User: The target is a eukaryotic GST N-terminal domain-containing protein.

Target sequence: MTETRPILFYDIASGRPVRSYAPNPTKTRYALNFKKAFYTTQWVELPDVAKTRRDILKVPPSRSHFDGSDYYTLPVIHDTSNDTKVGDSFDIAVYLDEIYPAPNPPLIPPSSVAIMRAWNTKCDAVFSGASNTFGSIGLMYAHGLPFNPETAEQSKSNFVAKVPGMTCWDDFDLKGEARTATLEGFQQDMKELGSYFRKRDEGPYLEGKIPTYADLILGGWLKLLSVALPEWDQVATWDDGLWGMLHDTLQREYGQE

Starting binder: DELEELMEELKAVKKKMFEANIKMIELKVKIKKIVKKLPKFLSEEEKKAIEMEIIEILEKKFKEVMKKLYKEYKFLKKQIKEEKEKEKKLKELQ

The predicted pose of the binder on its target:
Amino acid sequence: MTETRPILFYDIASGRPVRSYAPNPTKTRYALNFKKAFYTTQWVELPDVAKTRRDILKVPPSRSHFDGSDYYTLPVIHDTSNDTKVGDSFDIAVYLDEIYPAPNPPLIPPSSVAIMRAWNTKCDAVFSGASNTFGSIGLMYAHGLPFNPETAEQSKSNFVAKVPGMTCWDDFDLKGEARTATLEGFQQDMKELGSYFRKRDEGPYLEGKIPTYADLILGGWLKLLSVALPEWDQVATWDDGLWGMLHDTLQREYGQE
Amino acid sequence: DELEELMEELKAVKKKMFEANIKMIELKVKIKKIVKKLPKFLSEEEKKAIEMEIIEILEKKFKEVMKKLYKEYKFLKKQIKEEKEKEKKLKELQ
Repeated sequence: MTETRPILFYDIASGRPVRSYAPNPTKTRYALNFKKAFYTTQWVELPDVAKTRRDILKVPPSRSHFDGSDYYTLPVIHDTSNDTKVGDSFDIAVYLDEIYPAPNPPLIPPSSVAIMRAWNTKCDAVFSGASNTFGSIGLMYAHGLPFNPETAEQSKSNFVAKVPGMTCWDDFDLKGEARTATLEGFQQDMKELGSYFRKRDEGPYLEGKIPTYADLILGGWLKLLSVALPEWDQVATWDDGLWGMLHDTLQREYGQE
Repeated sequence: DELEELMEELKAVKKKMFEANIKMIELKVKIKKIVKKLPKFLSEEEKKAIEMEIIEILEKKFKEVMKKLYKEYKFLKKQIKEEKEKEKKLKELQ
């Protein structure tokens, strides 16, 4: 079959049957589907991510581990039409707007790229460890990650080695009153994010009827929680059902694998 | 040997980081319980303000503790990397 702009999309594999779950690759999957791009998913086992990006794709790192060493991550896309490889989900969104310009709907309104990057940073801080001591919300979903059983022990070992303040996999499982308190704190962070949704009578998205990359950023994280967080059914009801509705809408409209 | 000693030191620092994080979460729970028991003539807004003030003080102290631990963590990670490279080079000479 002949395609005019075939894209290879490198995503993190789950256990079988393989499905998308990781937040940053999901932001890119939503963006690719938003653009109606022709792409195929190249599933990468979680322990193989670093060597795939570094040694096979030879895409420079966009992140660093806490100790300053290079942190090689997914997503990465390879635009085979011009042999361009782009890493980092935000840079991929910018690239997709370049190769699918007007009259295609933009992911990021041209005047808003810097503000959108700030929004991505804020969302990452809320949902990951960046805004929280040792990623408190990560201590609630890590044991729900859909590891491939064949590689699960290596993946767990890698997480323990990478995250300061973790000595074993059990440390990633917050329990009791500490868990309850952490969920309550997360709810307050989500309430703040929800306060920016001022057009809910017009549609399900931040700006109402039409999505932008701001919604897809949130969608990537909500996808992760929907798969891995035992309390997802509670989160989905928060802020008058905002998060469940947004997740369901994004999955329906842009969640094709 | 030296690598084994460094790895034990790293494990101890990581354990201190874990324990500090858990303690901070537990203290926040305790503070919320104390604030709940404050006199009823205080408004909910006043109780929340007291809670937030206490949490702010605790978070400042927590950040100071963690900053020292992160510095030690980074140092040990560097020393371990250097020791592994030295052992690798010695094996290549054999």

All structures and binding effects here come from computation rather than measurement.

What happens on changing binder lysine 11 to tyrosine and lysine 81 to arginine?

Reply: The pair is predicted to boost binding and becomes the template for further mutations. In binder helix 1, Tyr11 rests against target Thr167, which lysine only grazes. In helix 2, previously unengaged position 81 gains a salt bridge to target Asp67. Either mutation could explain the gain.

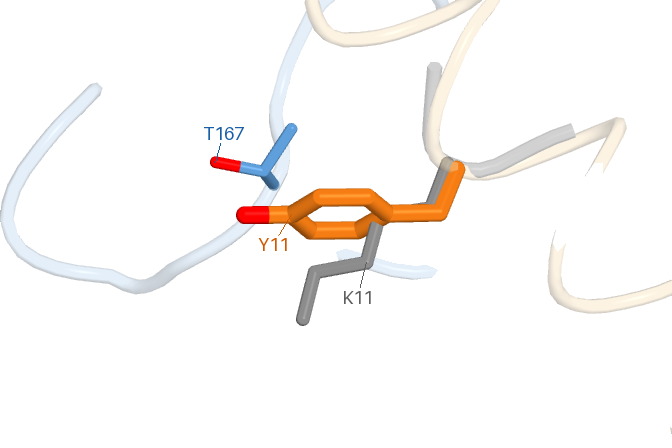
Lysine 11 to tyrosine beside target Thr167, with the old side chain gray, the new orange and the target blue. Each close-up shows one of several predicted models, with close polar atoms joined by dashes; the text follows the consensus of the predictions, so the two can differ.

User: What about lysine 28 to arginine with tyrosine 70 to leucine?

Reply: This trial ranks lower, so the template stays. Binder Arg28 newly reaches target Phe134, but position 70 loses target Phe66 while keeping Pro164. Losing the aromatic pairing may outweigh the new contact.

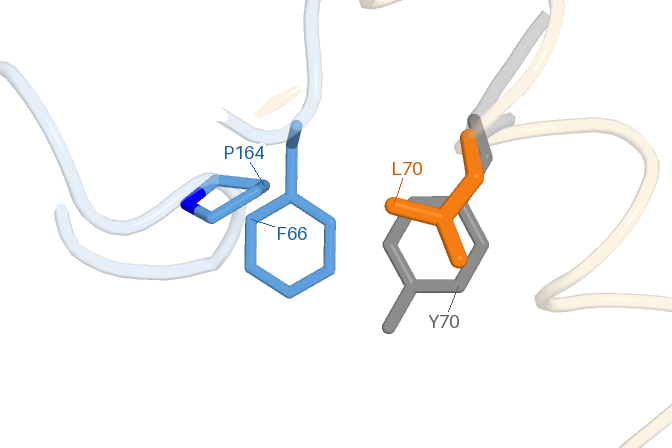
Tyrosine 70 to leucine, with target Phe66 and Pro164.

User: And tyrosine 73 to leucine with lysine 74 to asparagine?

Reply: Predicted binding diminishes sharply. In the template, these helix 2 residues lie against target loops, Tyr73 on Pro164 and Lys74 on Phe66 and Asp67. The variant cannot be placed reliably; perhaps the shorter side chains leave that surface uncovered.

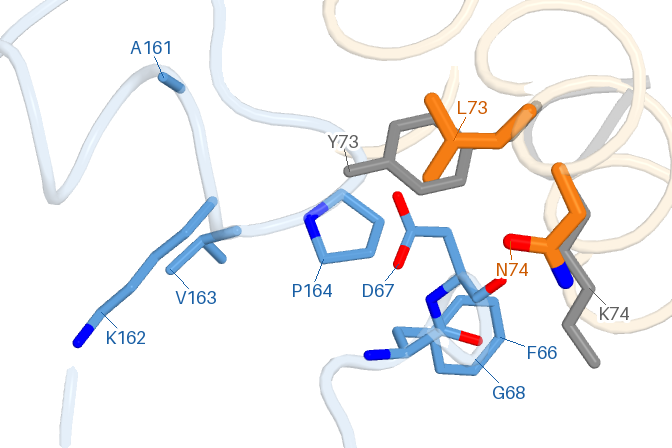
Tyrosine 73 to leucine and lysine 74 to asparagine, overlaid on the earlier pose near target Phe66, Asp67 and Pro164.

User: How do tyrosine 70 to histidine and lysine 77 to arginine fare?

Reply: They rank far lower. The template's Tyr70 touches target Phe66 and Pro164, while its Lys77 meets target Asp67 and hydrogen-bonds to the Ala161 backbone. Although a ring and a positive charge are retained, no dependable pose emerges to explain the drop.

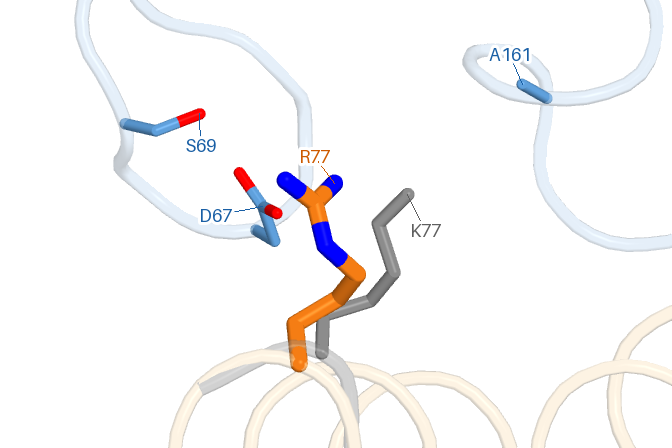
Lysine 77 to arginine, overlaid on the earlier pose near target Asp67, Ser69 and Ala161.

User: What of phenylalanine 18 to histidine and isoleucine 25 to leucine?

Reply: These helix 1 mutations rank higher and both enter the template. Binder Phe18 simply leans on target Asp171, whereas His18 also hydrogen-bonds to it and to the Gly165 backbone. A polar ring plausibly suits that acidic neighbor better. Binder Leu25 keeps target Ala178 and adds hydrophobic contact with Leu174, so the credit may be shared.

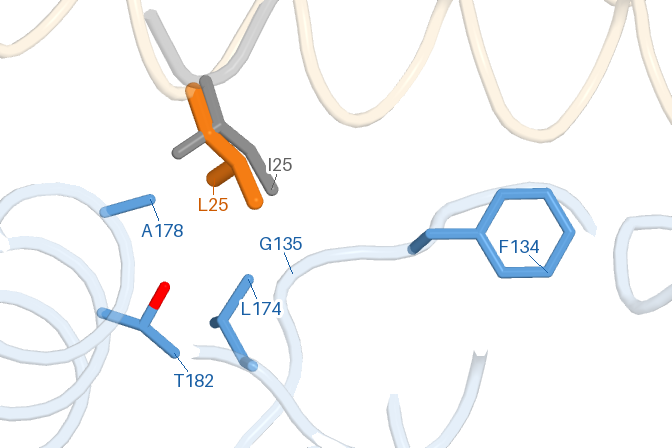
Isoleucine 25 to leucine, with target Phe134, Leu174 and Ala178.

User: And valine 29 to isoleucine with methionine 66 to glutamate?

Reply: Predicted binding is essentially unchanged, and the template stays. The larger binder Ile29 touches target Ala178 as well as Glu177, while binder position 66 has no lasting target contact either way. Gains and losses elsewhere may cancel.

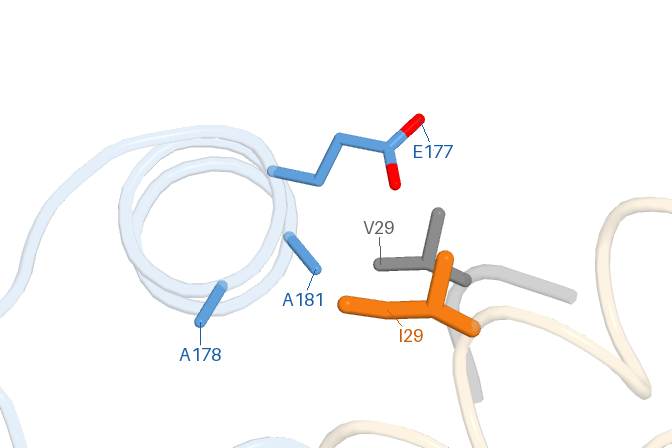
Valine 29 to isoleucine, with target Glu177, Ala178 and Ala181.

User: What follows from lysine 14 to tyrosine and methionine 17 to asparagine?

Reply: They are predicted to diminish binding greatly. In the template's helix 1, Lys14 hydrogen-bonds to the backbone of target Val160 and Met166, and Met17 covers target Pro164 and Gly165. The variant's placement is uncertain, but a bulky ring and a short amide may fit this loop poorly compared with long, flexible side chains.

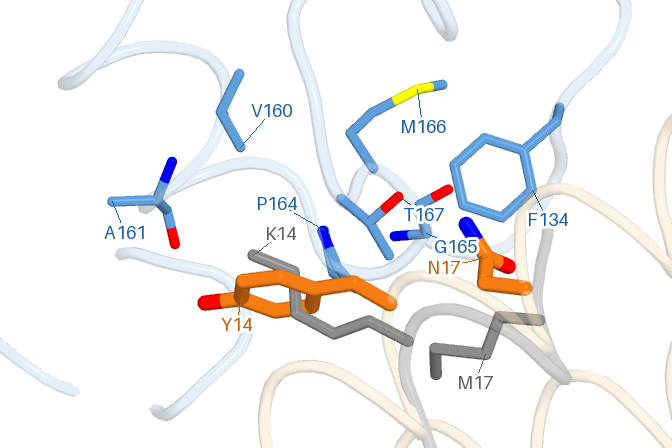
Lysine 14 to tyrosine and methionine 17 to asparagine, overlaid on the earlier pose near target Val160, Pro164 and Met166.

User: How about histidine 18 to glutamate and tyrosine 70 to lysine?

Reply: The design ranks far lower, with no trustworthy pose. Binder Glu18 would put negative charge by target Asp171, where histidine forms a hydrogen bond. Binder Lys70 lacks the ring that lies against target Phe66 and Pro164. Either could be costly.

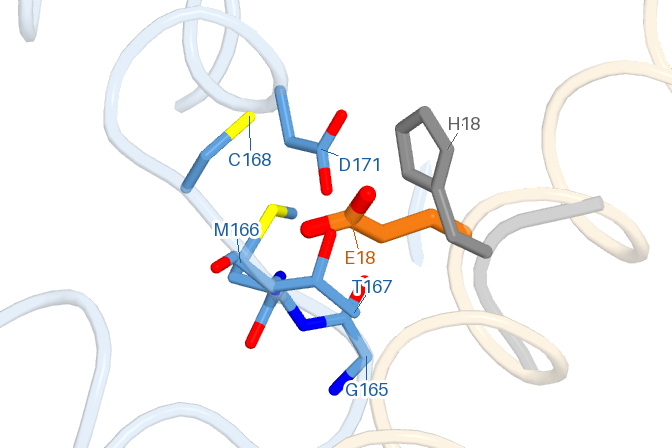
Histidine 18 to glutamate, overlaid on the earlier pose near target Gly165, Thr167 and Asp171.

User: And asparagine 21 to histidine with arginine 81 to histidine?

Reply: This trial ranks about level, and neither mutation is kept. Binder position 21 trades contact with target Phe134 for a hydrogen bond to Ser136, while position 81 loses its salt bridge to target Asp67. The effects may offset each other.

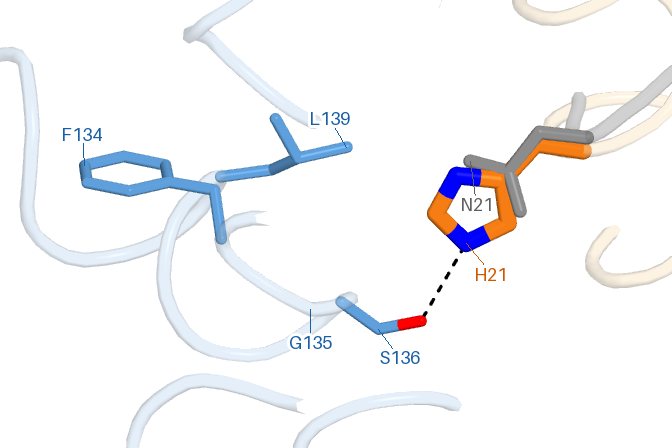
Asparagine 21 to histidine, with target Phe134 and Ser136.

User: What do methionine 17 to glutamine and lysine 74 to isoleucine do?

Reply: They diminish predicted binding steeply, which the local contacts do not explain. Binder Gln17 keeps methionine's partners and adds a hydrogen bond to the target's Gly165 backbone, while Ile74 keeps target Phe66 and adds Asp67. Farther away, binder Lys32 loses its salt bridge to target Glu184, which may contribute.

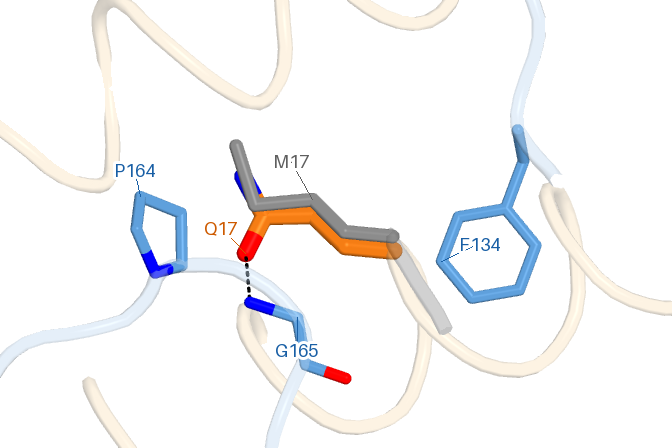
Methionine 17 to glutamine, with target Phe134, Pro164 and Gly165.

User: What about histidine 18 to glutamine and lysine 32 to asparagine?

Reply: The pair ranks far below the template. The binder shifts, and neither new residue holds on to the target. Position 18 loses its hydrogen bonds to target Gly165 and Asp171, and position 32 its salt bridge to target Glu184, suggesting that one or both help anchor helix 1.

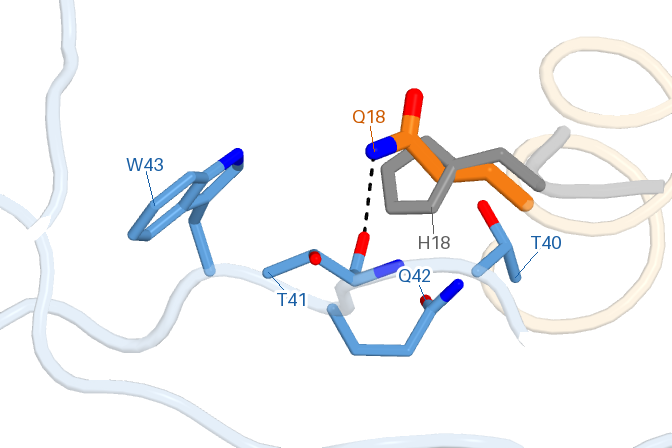
Histidine 18 to glutamine, with the old binder overlaid on the new pose near target Thr40, Thr41, Gln42 and Trp43.

User: And lysine 14 to serine with lysine 77 to glutamate?

Reply: Binding is predicted to diminish markedly, and the binder's placement is unresolved. Its Ser14 is probably too short for lysine's hydrogen bonds to target Val160 and Met166. Its Glu77 may repel target Asp67, which the template's lysine touches.

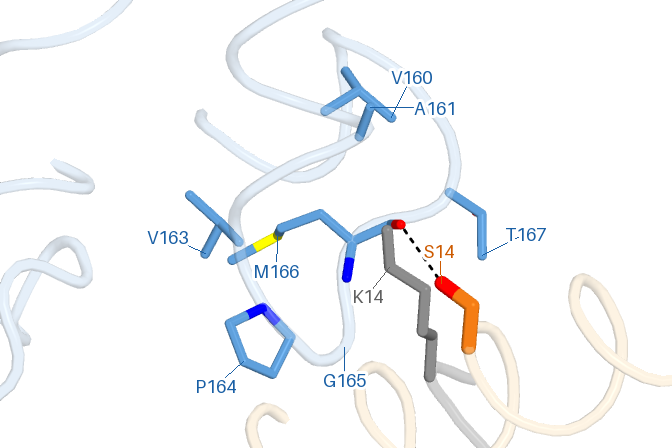
Lysine 14 to serine, with target Val160, Pro164 and Met166.

User: How do tyrosine 73 to asparagine and arginine 81 to alanine compare?

Reply: They rank lower, leaving the template in place. Binder Asn73 still meets target Phe66, but replaces ring packing against Pro164 with a hydrogen bond to its backbone. Binder Ala81 cannot bridge to target Asp67, and binder His18 loses its bond to target Gly165. The new contacts apparently fail to compensate.

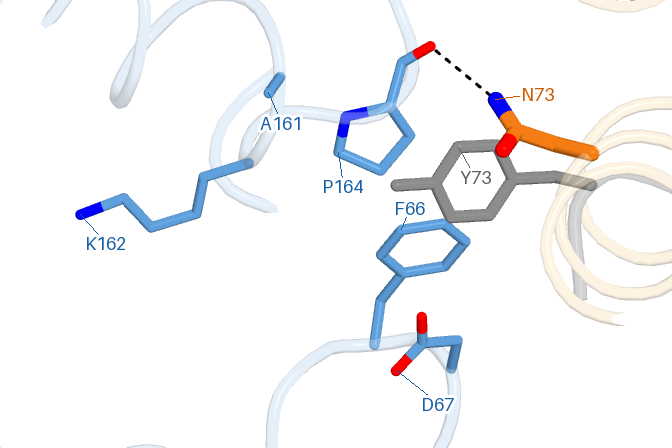
Tyrosine 73 to asparagine, with target Phe66, Asp67 and Pro164.

User: What happens with histidine 18 to lysine and glutamate 51 to methionine?

Reply: Together they are predicted to boost binding, and both are kept. Binder Lys18 exchanges histidine's hydrogen bonds for a salt bridge to target Asp171 and a hydrogen bond to Thr167. In helix 2, Met51 settles against target Phe134, where glutamate has no lasting contact. Both charge pairing and added hydrophobic packing may help.

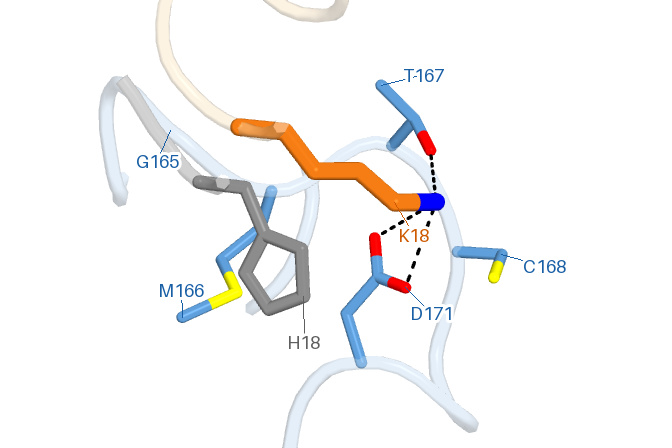
Histidine 18 to lysine, with target Gly165, Thr167 and Asp171.

User: Which design ranks highest overall, and what does this target want?

Reply: The best design carries Tyr11, Lys18, Leu25, Met51 and Arg81, and ranks far above the start.

Final binder: DELEELMEELYAVKKKMKEANIKMLELKVKIKKIVKKLPKFLSEEEKKAIMMEIIEILEKKFKEVMKKLYKEYKFLKKQIREEKEKEKKLKELQ

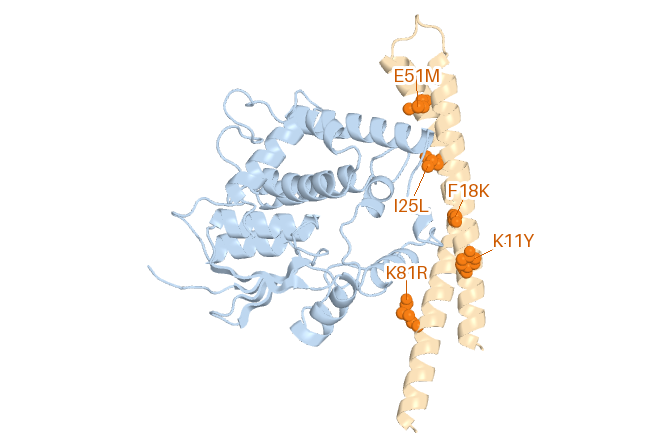
The whole final complex, with the target pale blue, the binder pale orange and side chains that differ from the start as orange spheres.

Because the mutations come in pairs, individual preferences are inferences. The predictions favor positive binder residues facing the target's acidic ones: Lys18 at Asp171, Lys32 at Glu184, Lys33 at Glu177, and Lys77 and Arg81 at Asp67. They also favor binder Lys14, which reaches the target backbone at Val160 and Met166.

For packing, they favor aromatic binder residues Tyr70 and Tyr73, alongside Lys74 and Met17, over the target's Phe66 and Pro164 patch. Hydrophobic Leu25 and Met51 on the binder suit target Phe134, and binder Tyr11 covers target Thr167.

The predictions argue against acidic residues at binder positions 18 and 77, smaller replacements for the tyrosines at 70 and 73, and giving up Lys14, Met17 or Lys32, even when a replacement offers a new hydrogen bond.